# Mutating a minibinder against an L,D-TPase domain protein

The target is an L,D-TPase catalytic domain-containing protein from Candidatus Yanofskybacteria.

Target sequence: MIRKYAIFGAICFSFLFAYSASASSAGEIAYSDDGKPLPVSDPAMGPQTAPIPPNALNLPKKIVVDLSTQSLSYYYGDQYKVGEFKISSGLPRTPTPVGTFQIQSKIPIKAYAGRNYYLPNTKWNLKITSAGHYIHGAYWHNNFGRPMSHGCVNVSYADMSSLYSFADVGTSVIIRR

Starting binder, the first template: QEPVLSEEEYRENLRAWLENAERARRRGDPEAVRNLLEGARYVLRQFAGQFGIDFADEFDFDFDDFTLEDLRRIVRKLQ

Predicted structure:
Amino acid sequence: MIRKYAIFGAICFSFLFAYSASASSAGEIAYSDDGKPLPVSDPAMGPQTAPIPPNALNLPKKIVVDLSTQSLSYYYGDQYKVGEFKISSGLPRTPTPVGTFQIQSKIPIKAYAGRNYYLPNTKWNLKITSAGHYIHGAYWHNNFGRPMSHGCVNVSYADMSSLYSFADVGTSVIIRR
Amino acid sequence: QEPVLSEEEYRENLRAWLENAERARRRGDPEAVRNLLEGARYVLRQFAGQFGIDFADEFDFDFDDFTLEDLRRIVRKLQ
């Protein structure tokens, strides 16, 4: 059983802020726009994944975006899932690119602007293409699980803070259907 | 390439900005409200410029002091 990895000691000594920083990714209670809790698997709890052995923390990091399910999962190596949550990717006319990428830069705060939108002070931005596609937090909608963007991968602020802390420049990003 | 919006598409866009700002207000996120009002102000300027509308004069508000109540009034009148 994967949950028998209790020896990985993730709980032992650096656990506190990772879990307290992301109530929604640690057994999330997502809220609707009227303030009512949405049905979620694990709000404000520990990770939805098996505990991770200490030596797995040295494995290469990986982010997987599944456009068909509108979800993002992230891992140490190929099998040690750290977390998973719903995202919003590009609309059909402005699709999120499929392929294998690497995080090119981490930008704590940036603005996104177009002819008919301006989104200042957007937090936790991970650049994934030279053409300007990002994985980033989104404060302007709560429709995660549905395509909404002009090509970027939108993540709730609750989930993005944890993903941003996890990810490094050079972390692999796989975007698939 | 970003689309040029029709008048009705601008109205729908502004309704969405208001709805998102109201959601942010209800969840107690004043930073998000401020940022969304900045976005709504930007969209309103684009709308005004494209169709030659002087929203500030028509609704008696100041673009430099744009409030959630101003956005509510505008969206209500544009319905």
């Amino acid at each position: 059983m994967i949950r028998k990895y209790a020896i990985f000691g993730a709980i032992c000594f650096s656990f506190l802020f990772a879990y307290s920083a992301s109530a929604s990714s640690a057994g999330e209670i997502a809220y609707s726009d009227d303030g009512k809790p949405l049905p979620v698997s694990d709000p404000a709890m520990g990770p939805q994944t098996a505990p991770i052995p200490p030596n797995a923390l040295n494995l290469p990091k990986k982010i997987v975006v599944d456009l068909s399910t509108q979800s993002l999962s992230y891992y140490y190596g190929d099998q040690y899932k750290v977390g998973e949550f719903k995202i919003s990717s590009g609309l059909p006319r402005t699709p999120t690119p499929v392929g294998t990428f690497q995080i090119q830069s981490k930008i704590p705060i940036k603005a996104y602007a177009g002819r008919n939108y301006y989104l200042p002070n957007t937090k936790w931005n991970l650049k994934i293409t030279s053409a300007g596609h990002y994985i980033h937090g989104a404060y302007w909608h709560n429709n995660f699980g549905r395509p909404m963007s002009h090509g970027c991968v939108n993540v709730s602020y609750a989930d993005m803070s944890s993903l941003y802390s996890f990810a490094d420049v050079g972390t692999s990003v796989i975007i698939r259907r | 390439q970003e689309p040029v919006l029709s008048e009705e598409e601008y109205r729908e866009n502004l309704r969405a900005w208001l709805e998102n700002a109201e959601r942010a207000r209800r969840r107690g996120d004043p930073e998000a409200v401020r940022n969304l009002l900045e976005g709504a102000r930007y969209v309103l300027r684009q709308f005004a410029g494209q169709f030659g509308i002087d929203f500030a004069d028509e609704f008696d508000f100041d673009f430099d002091d744009f409030t959630l109540e101003d956005l509510r009034r505008i969206v209500r009148k544009l319905q």

All structures and binding effects here are computed, not measured.

## E2K/N35Q

What happens with lysine in the binder's opening loop and glutamine in helix 2?

Result: E2K/N35Q ranks lower, so the template stays. Binder Glu2 hydrogen-bonds to target Arg115 and Tyr117, and binder Asn35 to target Asn121. Charge reversal or extra length may disrupt these bonds, but the mutant cannot be placed reliably.

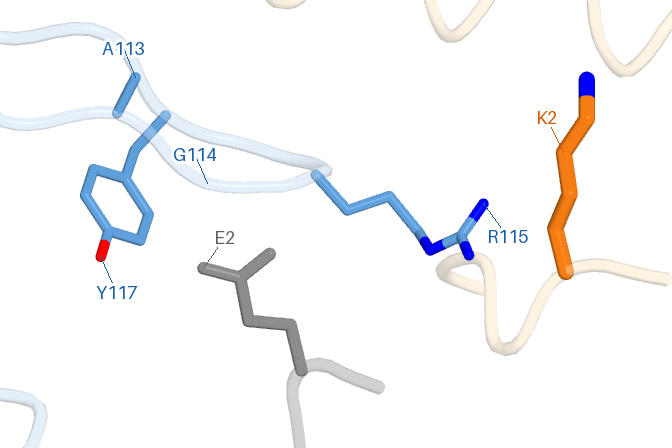
E2K overlaid on the earlier pose near target Arg115 and Tyr117, with the old side chain gray, the new orange and target residues blue. These views use one predicted model apiece and draw its polar contacts as dashes; a bond that most other predictions lack is treated as absent in the text.

## L5V/N20M

How about a smaller loop residue and methionine in helix 1?

Result: L5V/N20M scores above the template and replaces it. Binder Met20 trades a hydrogen bond to target Trp140's backbone for packing against that residue, plausibly a good match for a flexible, nonpolar side chain. Binder Val5 only grazes target Asn116, where leucine packed. The pose shifts, and neither mutation can be credited alone.

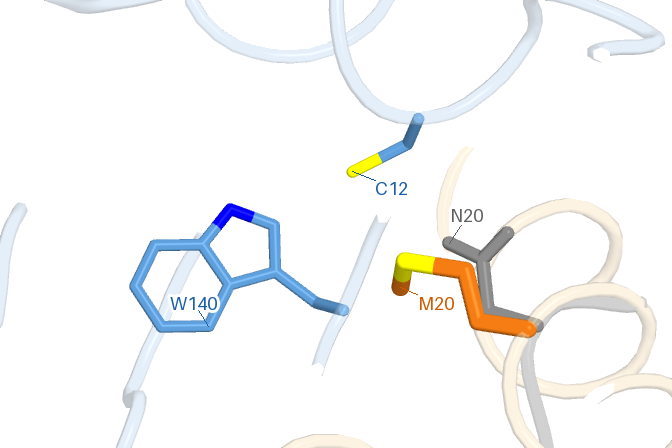
N20M near target Cys12 and Trp140, with the old binder overlaid on the new pose.

## V4D/A16V/W17V/A32L

What do mutations across the loop and first two helices do?

Result: Computed binding goes down sharply, and the design is dropped. In the template, binder Trp17 rests against target Tyr117 and Leu119, while binder Ala16 and Ala32 meet target Phe13 and Tyr139. Losing the large ring or crowding the alanine sites could hurt, though no dependable pose emerges.

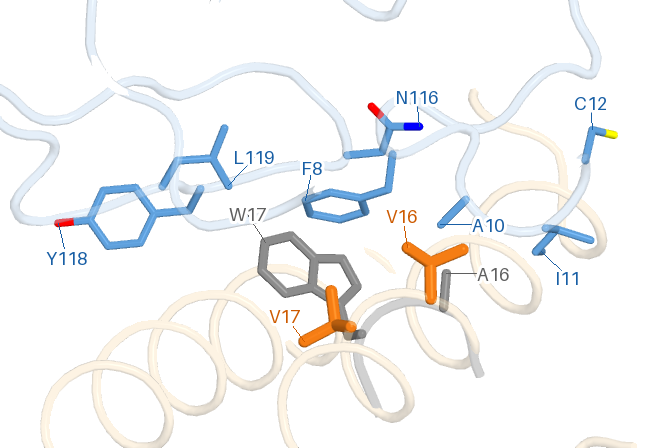
A16V/W17V near target Ile11, Tyr118 and Leu119.

## A16S

Does adding a hydroxyl to helix 1 matter?

Result: A16S is predicted to be helpful and is kept. Binder residues 12 and 16 stop packing against target Phe13, while binder Gln46 gains a hydrogen bond to target Arg115's backbone. Serine has no stable target partner, so the benefit may come from the binder's repositioning.

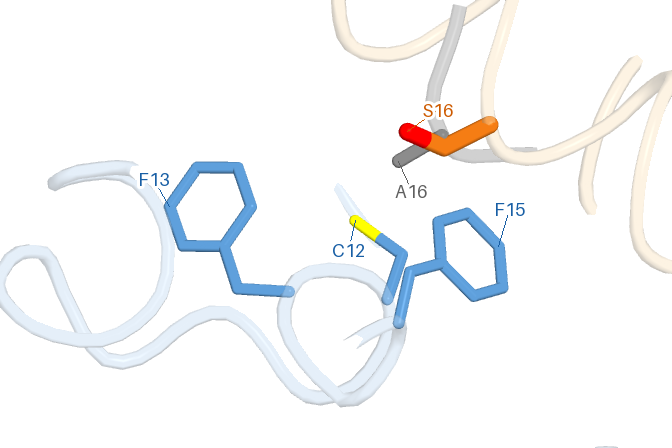
A16S near target Cys12, Phe13 and Phe15.

## V43L

What does an extra carbon in helix 2 do?

Result: V43L is expected to enhance affinity and joins the template. Valine only brushes target Asn116 and Tyr117, whereas leucine settles against both. Its reach apparently outweighs contacts lost as the pose moves, including binder Tyr42's hydrogen bond to target Gly114.

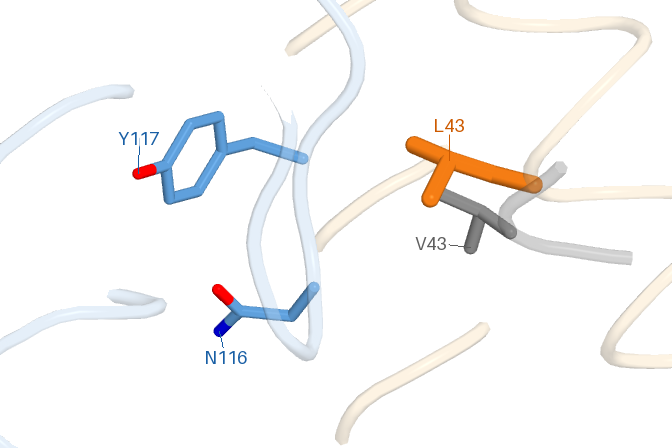
V43L beside target Asn116 and Tyr117.

## R23I

How does isoleucine compare with arginine in helix 1?

Result: R23I ranks lower and is discarded. Arginine has no lasting target contact, and isoleucine merely skims target Asn142 in an altered pose. These contacts don't explain the decline.

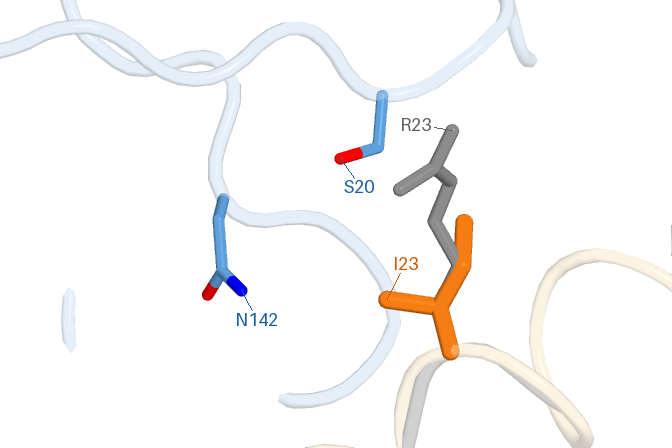
R23I near target Ser20 and Asn142, with the old binder overlaid on the new pose.

## R15E

What if a charge on helix 1 is reversed?

Result: R15E scores about level with the template, which stays. The pose moves, but neither side chain steadily engages the target, probably explaining the tolerance.

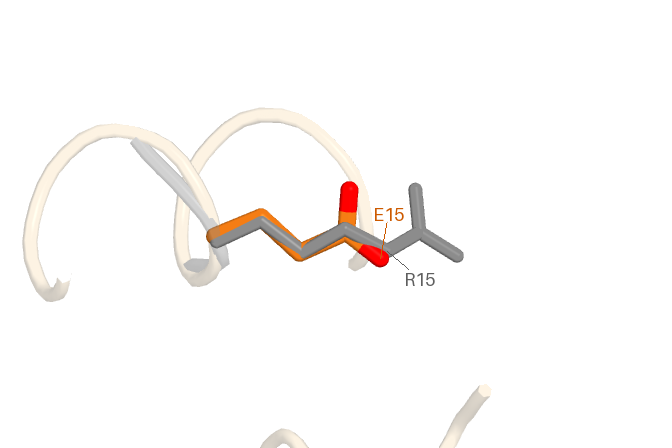
R15E, with the old binder overlaid on the new pose and no target residue close enough to draw.

## E38I

How does a nonpolar residue fare in place of an acid in helix 2?

Result: E38I is predicted to be harmless but brings no gain and is not kept. Both side chains lie against target Pro120. Isoleucine gives up a hydrogen bond to target Asn121 and adds packing with target Tyr118, perhaps an even trade.

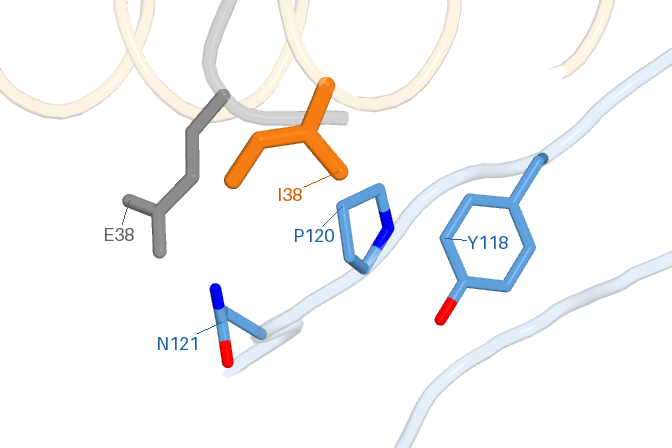
E38I beside target Tyr118, Pro120 and Asn121.

## E19A/L44V

What comes of trimming side chains in helices 1 and 2?

Result: E19A/L44V scores below the template and is set aside. Neither position holds a target contact before or after, so the interface offers no explanation.

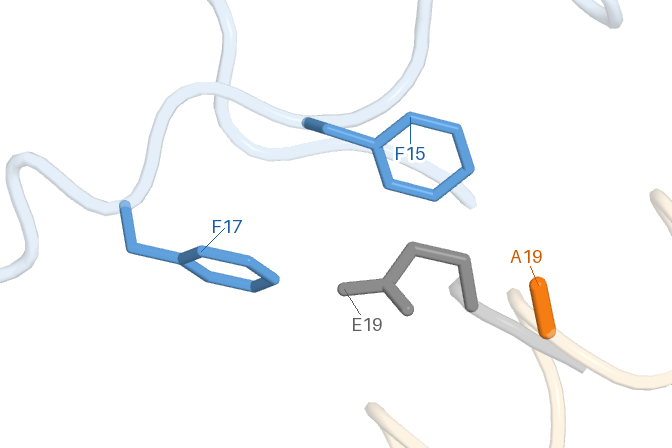
E19A near target Phe15 and Phe17.

## W17Y/Q46K

What about a different ring in helix 1 and lysine in helix 2?

Result: Computed binding goes up, making W17Y/Q46K the template. Binder Tyr17 loses tryptophan's packing with target Tyr117, keeps that with Leu119 and hydrogen-bonds to the Tyr118 backbone. Binder Lys46 bonds to target Arg115's backbone, which glutamine by now only grazes. Either new bond could contribute.

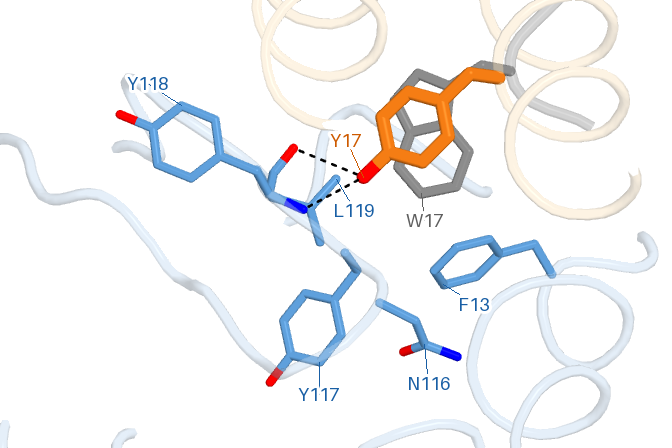
W17Y beside target Tyr117, Tyr118 and Leu119.

## V4P/N13S/D62S/K77E

How do mutations scattered over two loops and helices 1 and 4 add up?

Result: The design ranks higher, and all four carry forward. Binder Ser13 preserves asparagine's hydrogen bond to target Asn116's backbone, with less packing. Binder Pro4 loses valine's backbone bond to target Arg115, and binder positions 62 and 77 have no steady target partners. The pose changes, but the source of the gain is unclear.

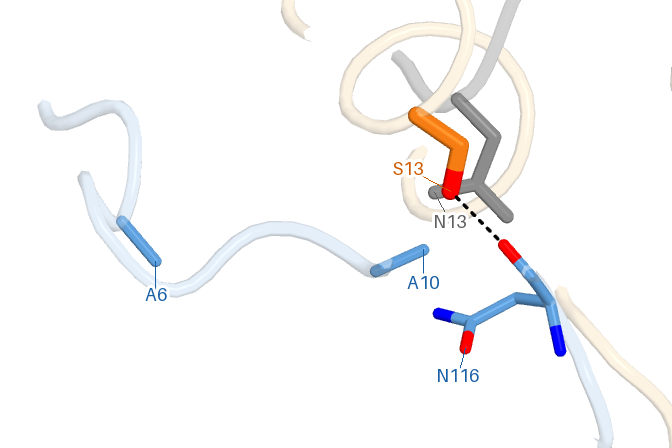
N13S near target Ala6, Ala10 and Asn116.

## S13G/N35G

What happens with glycine in helices 1 and 2?

Result: S13G/N35G is expected to reduce affinity greatly, so the template stands. Hydrogen bonds to target Asn116 and Asn121 vanish, contact with target Tyr139 fades, and binder Leu43 stops packing against target Tyr117. Glycine may also loosen both helices.

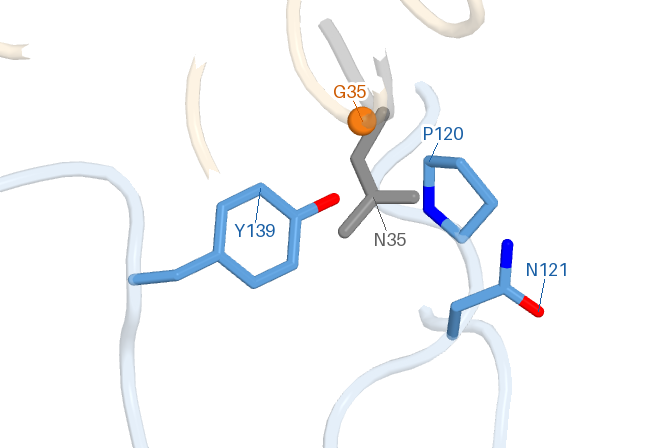
N35G near target Pro120, Asn121 and Tyr139.

## A32V/Y42E

How does helix 2 respond to valine and glutamate?

Result: A32V/Y42E ranks far lower and is dropped. The new residues still meet target Tyr139 and Tyr118, respectively, but the binder shifts. Its Arg27 loses a hydrogen bond to target Tyr139 and its Leu43 leaves target Tyr117, although its Lys46 gains a bond to target Gly114. Added bulk at 32, or a charge replacing the ring at 42, could be responsible.

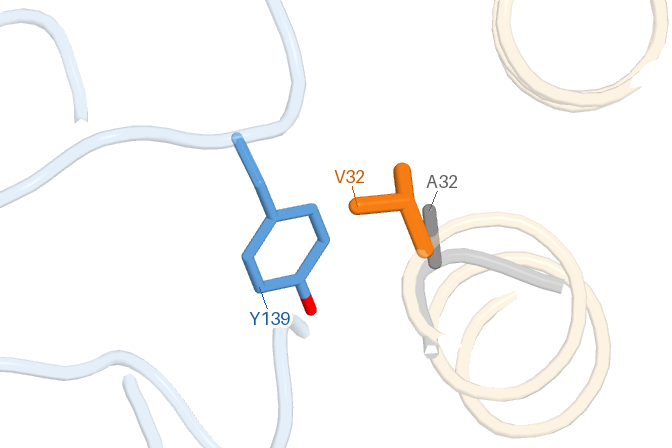
A32V beside target Tyr139.

## R27K

Does exchanging one positive residue for another in helix 1 matter?

Result: R27K leaves computed binding about the same and is not adopted. Arginine hydrogen-bonds to target Tyr139's backbone, while lysine bonds to and rests against target Asn142. One polar contact seems to substitute for the other.

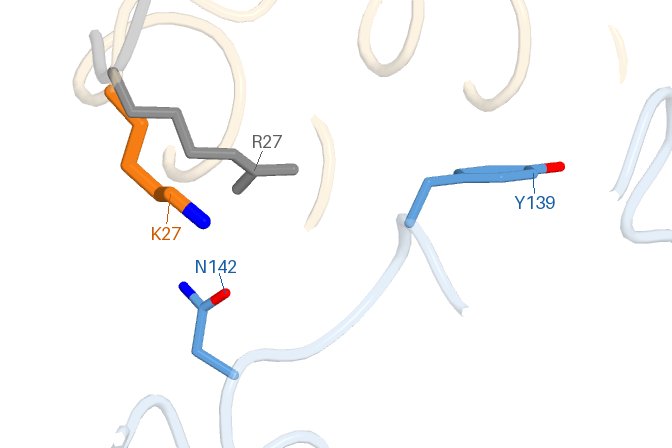
R27K near target Tyr139 and Asn142.

## P3D/Y17K/N35K/L36A

What do three new charges and an alanine do across the opening loop and first two helices?

Result: The combination is predicted to be very harmful and is rejected. In the template, binder Tyr17 nestles against target Ile11 and Leu119, binder Asn35 and Leu36 meet target Tyr139, and binder Pro3's backbone bonds to target Arg115. The mutations probably strip away much of this packing, but there is no trustworthy pose to check.

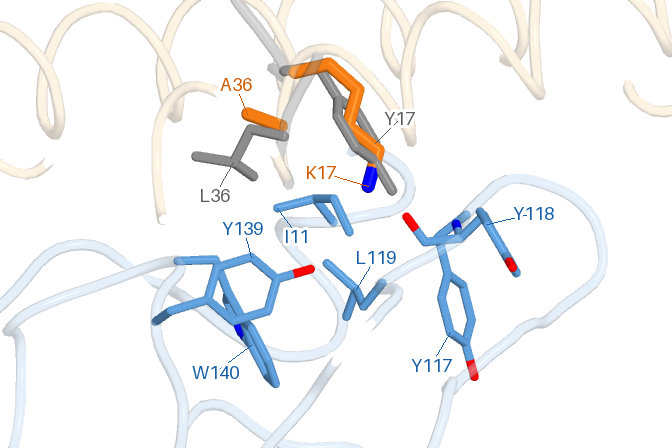
Y17K/L36A overlaid on the earlier pose near target Ile11, Leu119 and Tyr139.

## What this target wants from a binder

The best design carries V4P/L5V/N13S/A16S/W17Y/N20M/V43L/Q46K/D62S/K77E. It ranks far above the start, with a confidently predicted interface.

Final sequence: QEPPVSEEEYRESLRSYLEMAERARRRGDPEAVRNLLEGARYLLRKFAGQFGIDFADEFDFSFDDFTLEDLRRIVRELQ

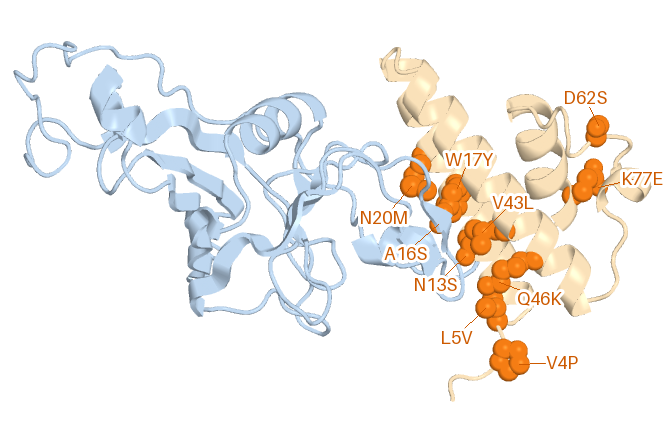
The final complex, with the target pale blue, the binder pale orange and side chains that differ from the start as orange spheres.

The predictions favor nonpolar and aromatic packing against the target's ring-rich surface. Binder Tyr17 meets target Leu119, binder Met20 meets target Trp140, and binder Ala32 and Leu36 meet target Tyr139. Binder Tyr42 and Leu43 cover target residues 116 to 118. Only leucine at 43 and serine at 16 show their benefit in isolation, the latter apparently indirectly.

Around this packing, the favored design uses polar side chains. Its Ser13, Tyr17, Arg27 and Lys46 hydrogen-bond to the target's backbone, and its Asn35 to target Asn121. Its Glu2 and Glu9 form salt bridges with target Arg115, and its Glu31 with target Lys123. Binder positions 15, 27 and 38 tolerate the substitutions tried.

The predictions disfavor isoleucine at binder position 23. They also disfavor designs that replace Asn35, remove the ring at 17 or 42, enlarge Ala32 or put glycine in the interface helices, though each of those changes appears only alongside others.